# Mutating a minibinder against ribonuclease P protein component 2

The target was ribonuclease P protein component 2 from *Methanobrevibacter smithii*.

Target sequence: MKLKVLPPTLRKNNRYLALDIKVKSVISKDDLVNIVWNGCIRFFGENGTGNFSLWVMKFYELEKTDEYNHYQAILRCQREYVDEVRASLALIYKHNRKDISVSTIGLSGTIKACQKFIEK

Starting binder sequence: SSEYLKSLSEEELEALMLKGAKMKVEMNKNLSKYSFEEMIKIAEEYSELPQERLKKILIAVMKEAPKEEYERVEKADKEGGGGDDDDQ

In silico complex, binder last:
């Protein structure tokens, strides 16, 4: 066979969310992966969240303040589930008993476009 | 508190949830106007609300995102803008 055709689901376009994270603890990229995943599982379960194809593409540490540590990130998800992901993240308010705020500050179809929302 | 929330009618509870959802969306659009303390205060109010209902309202509010931004993103993808998916 000279040509292969991929299923439509394997060719779905991704979306990229620029996230602003303010939190009273130090977190790593792996911590953010867990924060995002658990935030979505709370409302959609493992099967629902598995469909979101979540992946933290970039993780940036910004200058902290006396009130919080400050991070930003680029999160990948499937195009069809952007609003579900945004809603799940908006309802996150604690991490390891410390205050956390996760805000979606940008939305794009490529990582390059998403980076314009990130402070450097 | 939970006592206050139990005293609300269904319509009053729905209005409170919608107000919270709209405030969260507004805060996402303009972080510079809101302190960390203010953002946490809203999140605490959210934690007292029926979460499955609040989620549905918030999704609906967020789905009203400007169509102009979505259209630009869709167009960029079709013109070959989606090649960065595996950049890690």
């Amino acid at each position: 066979m000279k040509l292969k055709v991929l299923p439509p689901t394997l060719r779905k376009n991704n979306r990229y969310l620029a996230l602003d994270i303010k939190v009273k603890s130090v977190i790593s990229k792996d911590d953010l992966v867990n924060i995002v995943w658990n935030g979505c599982i709370r409302f959609f379960g493992e099967n629902g969240t598995g469909n979101f194809s979540l992946w933290v593409m970039k993780f940036y540490e910004l200058e902290k303040t006396d009130e919080y540590n400050h991070y930003q990130a680029i999160l990948r998800c499937q195009r069809e589930y952007v609003d579900e992901v945004r809603a799940s993240l908006a309802l996150i308010y604690k991490h390891n008993r410390k205050d956390i705020s996760v805000s979606t500050i940008g939305l794009s179809g490529t990582i390059k476009a998403c980076q314009k929302f990130i402070e450097k | 508190s939970s006592e206050y929330l139990k005293s609300l009618s269904e319509e009053e509870l729905e209005a409170l949830m919608l107000k919270g959802a709209k405030m969260k969306v507004e805060m996402n659009k303009n972080l510079s106007k809101y302190s960390f303390e203010e953002m946490i205060k809203i999140a605490e109010e959210y934690s007292e609300l029926p979460q499955e209902r609040l989620k549905k309202i918030l999704i609906a509010v967020m789905k009203e995102a400007p169509k102009e931004e979505y259209e630009r993103v869709e167009k960029a993808d079709k013109e070959g803008g989606g090649g960065d998916d595996d950049d890690q």

All structures and outcomes here were predicted by a model, not measured in an experiment.

## G81Q/D87W

The G81Q/D87W variant was predicted to bind about as tightly as the starting design. Both positions lay in the binder's tail. Gln81 only grazed target Thr110, while Trp87 rested against target Met1, Lys4 and Met57, where aspartate had brushed Lys58 and Ile111. Binder Asp85 lost its hydrogen bond to target Tyr16, possibly offsetting the added packing. Neither mutation was kept.

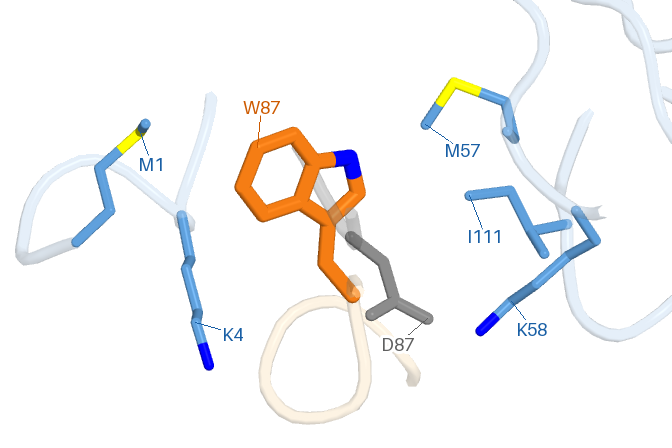
D87W (old side chain gray, new orange) with target Met1, Lys4, Met57, Lys58 and Ile111 (blue). Throughout, dashed lines are the polar contacts of just the one model drawn; only those that persist from model to model count as bonds in the text.

## L54W/I59N

L54W/I59N sent predicted binding far below that of the starting design. In helix 4, Trp54 still met target Leu91, but Asn59 kept only target Asp83, losing isoleucine's contacts with Glu84 and Ala87. Binder Leu58 also came off target Leu91. Excess bulk or new polarity may have disrupted this largely hydrophobic patch, and the pair was discarded.

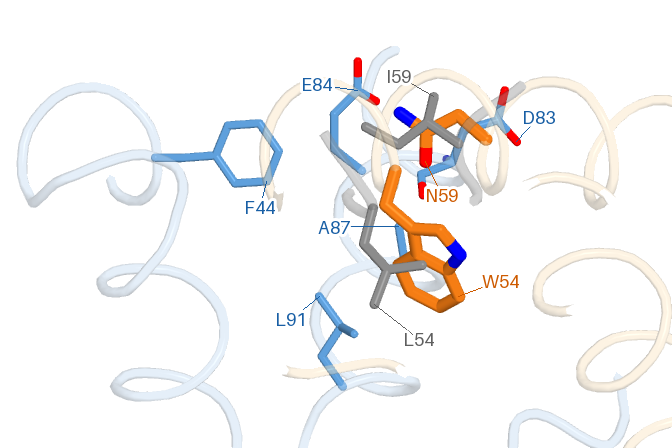
L54W/I59N with target Phe44, Asp83, Glu84, Ala87 and Leu91.

## N28D/A43K

Given N28D/A43K, the variant was expected to surpass the starting design in binding. In helix 3, Ala43 had hardly reached target Tyr93. Lys43 lay against target Tyr93 and Ser101 and hydrogen-bonded to the backbone of Ala90 and Ile92, whose carbonyls suit an amino group. In helix 2, Asp28 added a hydrogen bond to target Ser103, which asparagine had only leaned on. Either could have helped, and this candidate became the running best.

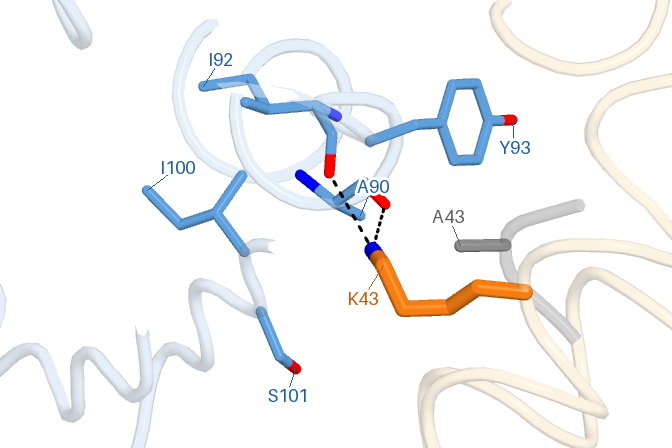
A43K with target Ala90, Ile92, Tyr93 and Ser101.

## R53E/K55L/P66Y

Placed in the running best, R53E/K55L/P66Y seemed favorable to predicted binding. Along helix 4, Leu55 kept lysine's contacts with target Phe43 and Phe44 and added Ala87 and Leu91, all nonpolar partners. Tyr66 reached target Arg86, whereas proline had lacked a steady partner, as position 53 did before and after. All three were carried forward, their separate contributions unresolved.

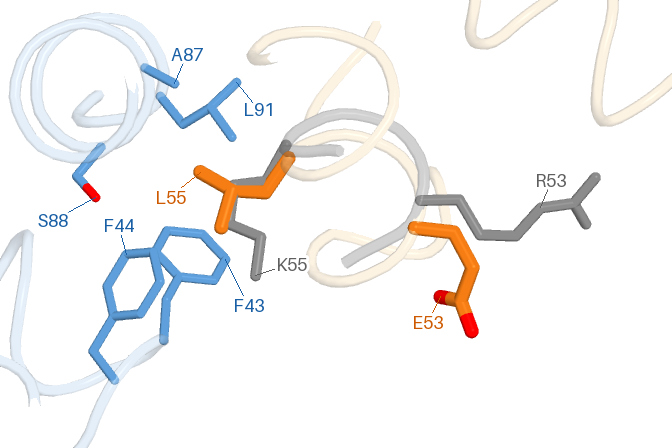
R53E/K55L with target Phe43, Phe44, Ala87 and Leu91.

## K43A/L55K/L58A

The modelled complex with K43A/L55K/L58A was about as tight as with the running best. Binder Ala43 gave up lysine's backbone hydrogen bonds, and positions 55 and 58 lost most of their contact with target Ala87 and Leu91. Lys55 gained a hydrogen bond to the backbone of target Phe43, but the contacts did not explain why the losses cost so little. The running best stood.

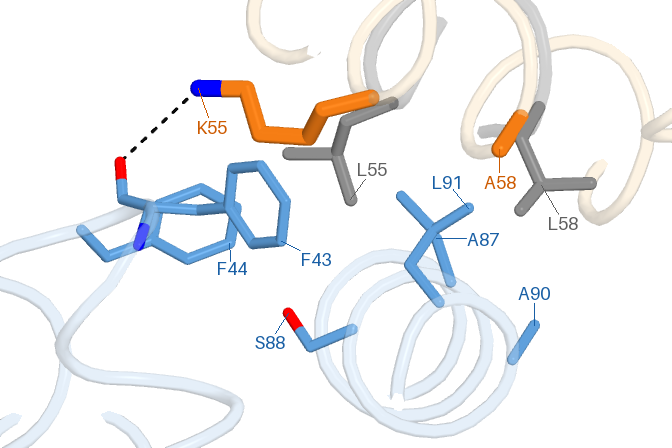
L55K/L58A with target Phe43, Phe44, Ala87 and Leu91.

## K43A/L49I/L55K

K43A/L49I/L55K left predicted binding flat against the running best. Binder Ala43 again lost the hydrogen bonds, loop position 49 remained without a partner, and Lys55 held target Phe43, Phe44 and Leu91 but not Ala87. Lys43 thus looked dispensable here, hinting that Asp28 had contributed to their joint gain. Nothing was adopted.

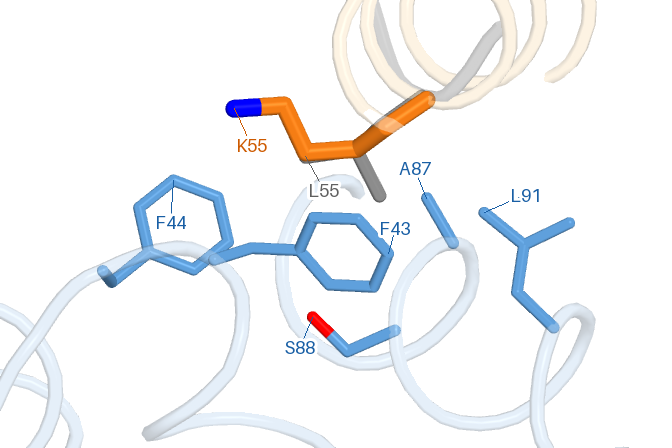
L55K with target Phe43, Phe44, Ala87 and Leu91.

## M62I/D87E

With M62I/D87E, the variant was expected to roughly equal the running best in binding. Ile62, in helix 4, retained methionine's contacts with target Arg86 and Ala87 and added Asp83. Tail position 87 merely skimmed the target with either acid. These conservative mutations were set aside.

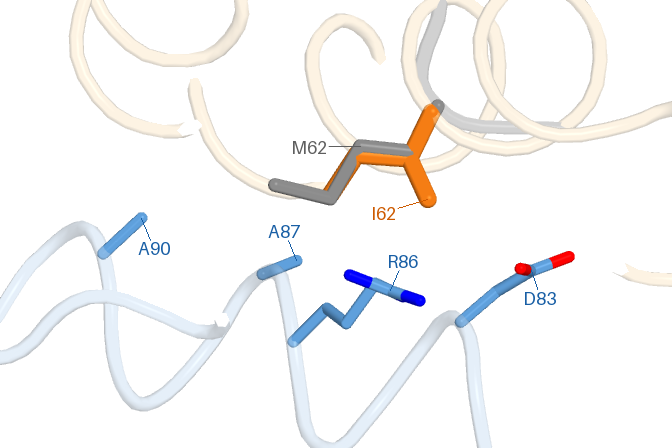
M62I with target Asp83, Arg86, Ala87 and Ala90.

## K24L/K29I/M62I

K24L/K29I/M62I appeared slightly favorable to computed binding in the running best. In helix 2, Lys24 had rested on target Leu91, whereas Leu24 only brushed it and Ala90; position 29 had no steady contact either way. Ile62 again added target Asp83. Since M62I had brought no gain alongside D87E, the helix 2 mutations may have mattered, though their contacts did not show how. This candidate became the running best.

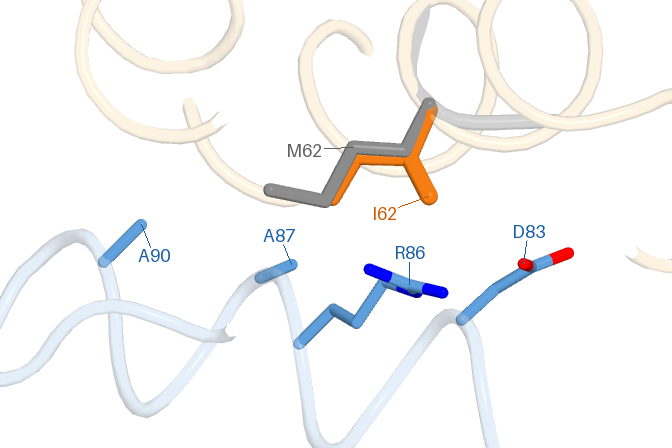
M62I with target Asp83, Arg86, Ala87 and Ala90.

## M39L/L55K

The M39L/L55K variant was predicted to bind about as tightly as the running best. Leu39, in helix 3, settled on target Ser101, which methionine had only grazed. Lys55 lost target Ala87 and Leu91 but kept both phenylalanines, suggesting that its hydrocarbon stem could stand in for leucine. Neither was retained.

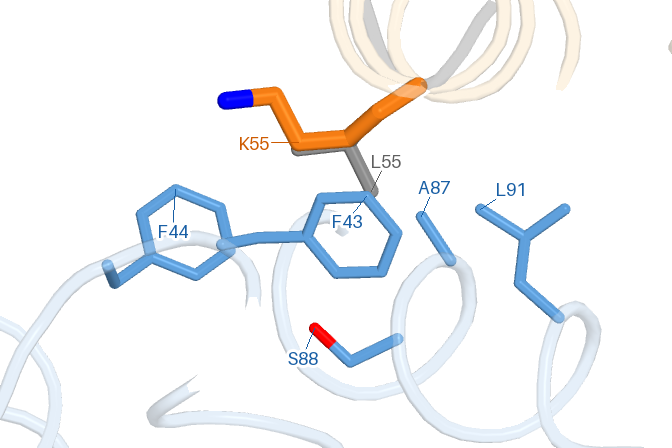
L55K with target Phe43, Phe44, Ala87 and Leu91.

## Y66A/Y70R

Y66A/Y70R held modelled binding level with the running best. Ala66 nearly let go of target Arg86. Tyr70, also in helix 4, had covered target Val82, Asp83 and Leu107 and hydrogen-bonded to Asp83 and Arg86; Arg70 instead formed a salt bridge with that aspartate. Charge pairing may have compensated for lost aromatic packing. Both tyrosines stayed.

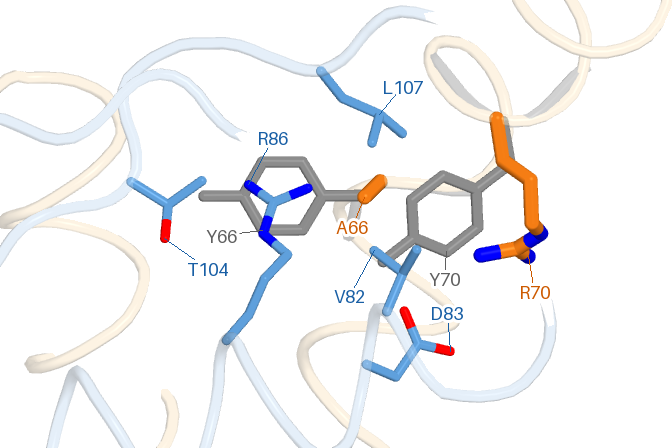
Y66A/Y70R with target Val82, Asp83, Arg86 and Leu107.

## L31P/L55V/V73I

Given L31P/L55V/V73I, binding was expected to approximately match the running best. In a binder loop, Pro31 lost leucine's contacts with target Asp20 and Ser103. The smaller Val55 kept only target Phe43 and Leu91, while Ile73 in helix 4 met target Arg15, Leu107 and Ser108 just as valine had. The reduced packing was apparently tolerated, but the candidate was dropped.

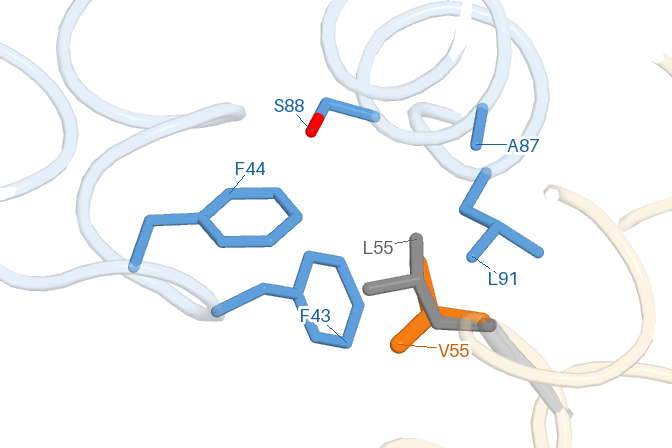
L55V with target Phe43, Phe44, Ala87 and Leu91.

## V73I/D77E/D84E

In the running best, V73I/D77E/D84E seemed inconsequential for predicted binding. Binder Ile73 kept valine's partners, and Glu77 preserved aspartate's salt bridge to target Arg15, suggesting that either acid fitted. Glu84 lost the tail's salt bridge to target Lys12. None was carried forward.

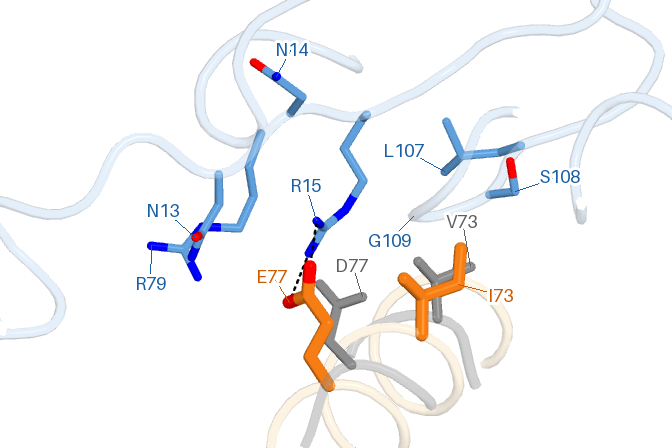
V73I/D77E with target Arg15, Arg79, Leu107 and Ser108.

## F36D/L55Y

The modelled complex with F36D/L55Y was far less tight than with the running best. In helix 3, Phe36 had nestled among target Lys22, Val23, Lys24, Tyr68, Asp99 and Ile100; Asp36 held none of them. Tyr55 kept leucine's partners and added hydrogen bonds to target Glu84 and Ser88, but the binder shifted on the target. Losing an aromatic anchor was a plausible cause, although tyrosine's bulk could also have contributed. Both were rejected.

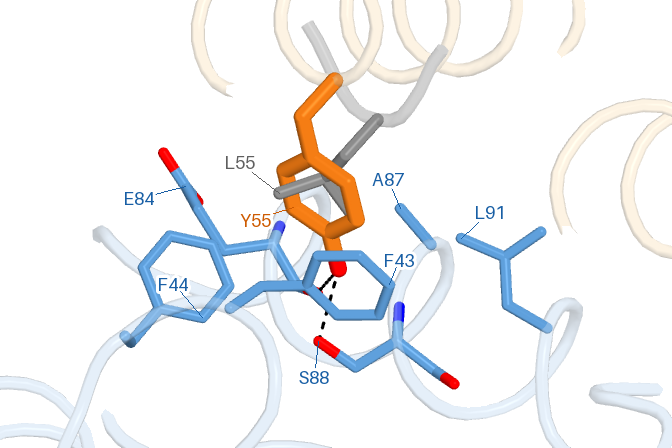
L55Y with target Phe43, Phe44, Glu84, Ala87, Ser88 and Leu91.

## E44K/E52Q/Y66H

E44K/E52Q/Y66H left computed binding essentially unchanged from the running best. In helix 3, Glu44 had paired with target Lys94 while sitting near the like-charged Asp99. Lys44 paired with that aspartate instead, perhaps an even trade. Gln52 turned a glancing contact with target Phe43 into a hydrogen bond to its backbone, and His66 stayed on target Arg86. The candidate was not kept.

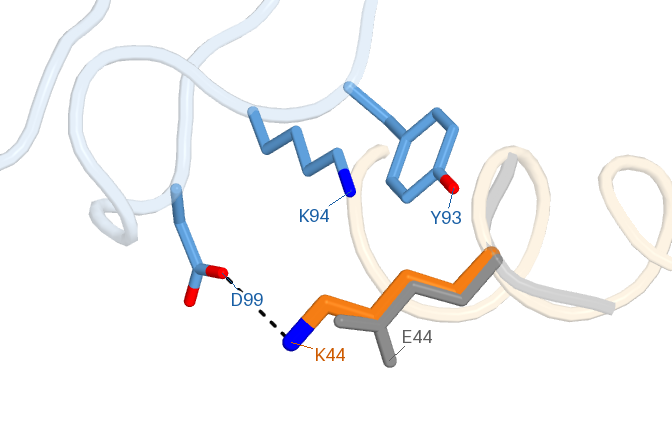
E44K with target Tyr93, Lys94 and Asp99.

## The overall best and its lessons

The best design carried K24L/N28D/K29I/A43K/R53E/K55L/M62I/P66Y and was predicted to bind far better than the start.

Final sequence: SSEYLKSLSEEELEALMLKGAKMLVEMDINLSKYSFEEMIKIKEEYSELPQEELLKILIAVIKEAYKEEYERVEKADKEGGGGDDDDQ

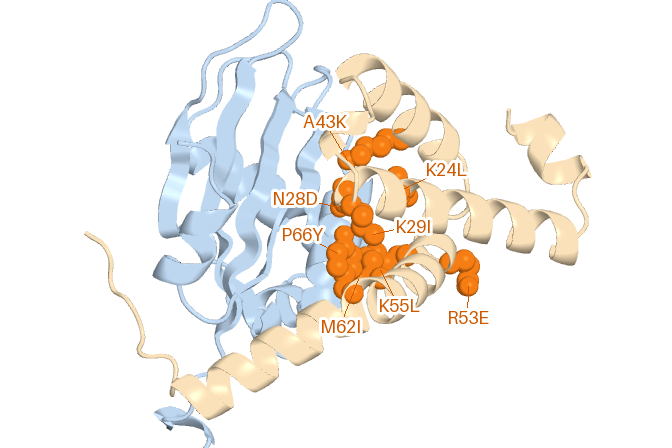
The final complex, with the target pale blue, the binder pale orange and mutated side chains as orange spheres.

The predictions favored a binder with aromatic Phe36 against the target patch around Lys22 and Tyr68, and aliphatic Leu54 and Ile59 along the target helix spanning Asp83 to Leu91. They also favored Asp28 and Lys43 as hydrogen-bonding partners for target Ser103 and the backbone near Ala90, although alanine could replace that lysine. Acids at binder positions 74 and 77 complemented target Arg15, but their removal was never tested.

Binder position 55 accepted leucine, lysine or valine, and positions 66 and 70 also tolerated change. The combinations to avoid put an acid at 36 with tyrosine at 55, or tryptophan at 54 with asparagine at 59. Each made a hydrophobic contact polar while adding bulk beside target Leu91, so neither effect could be blamed alone.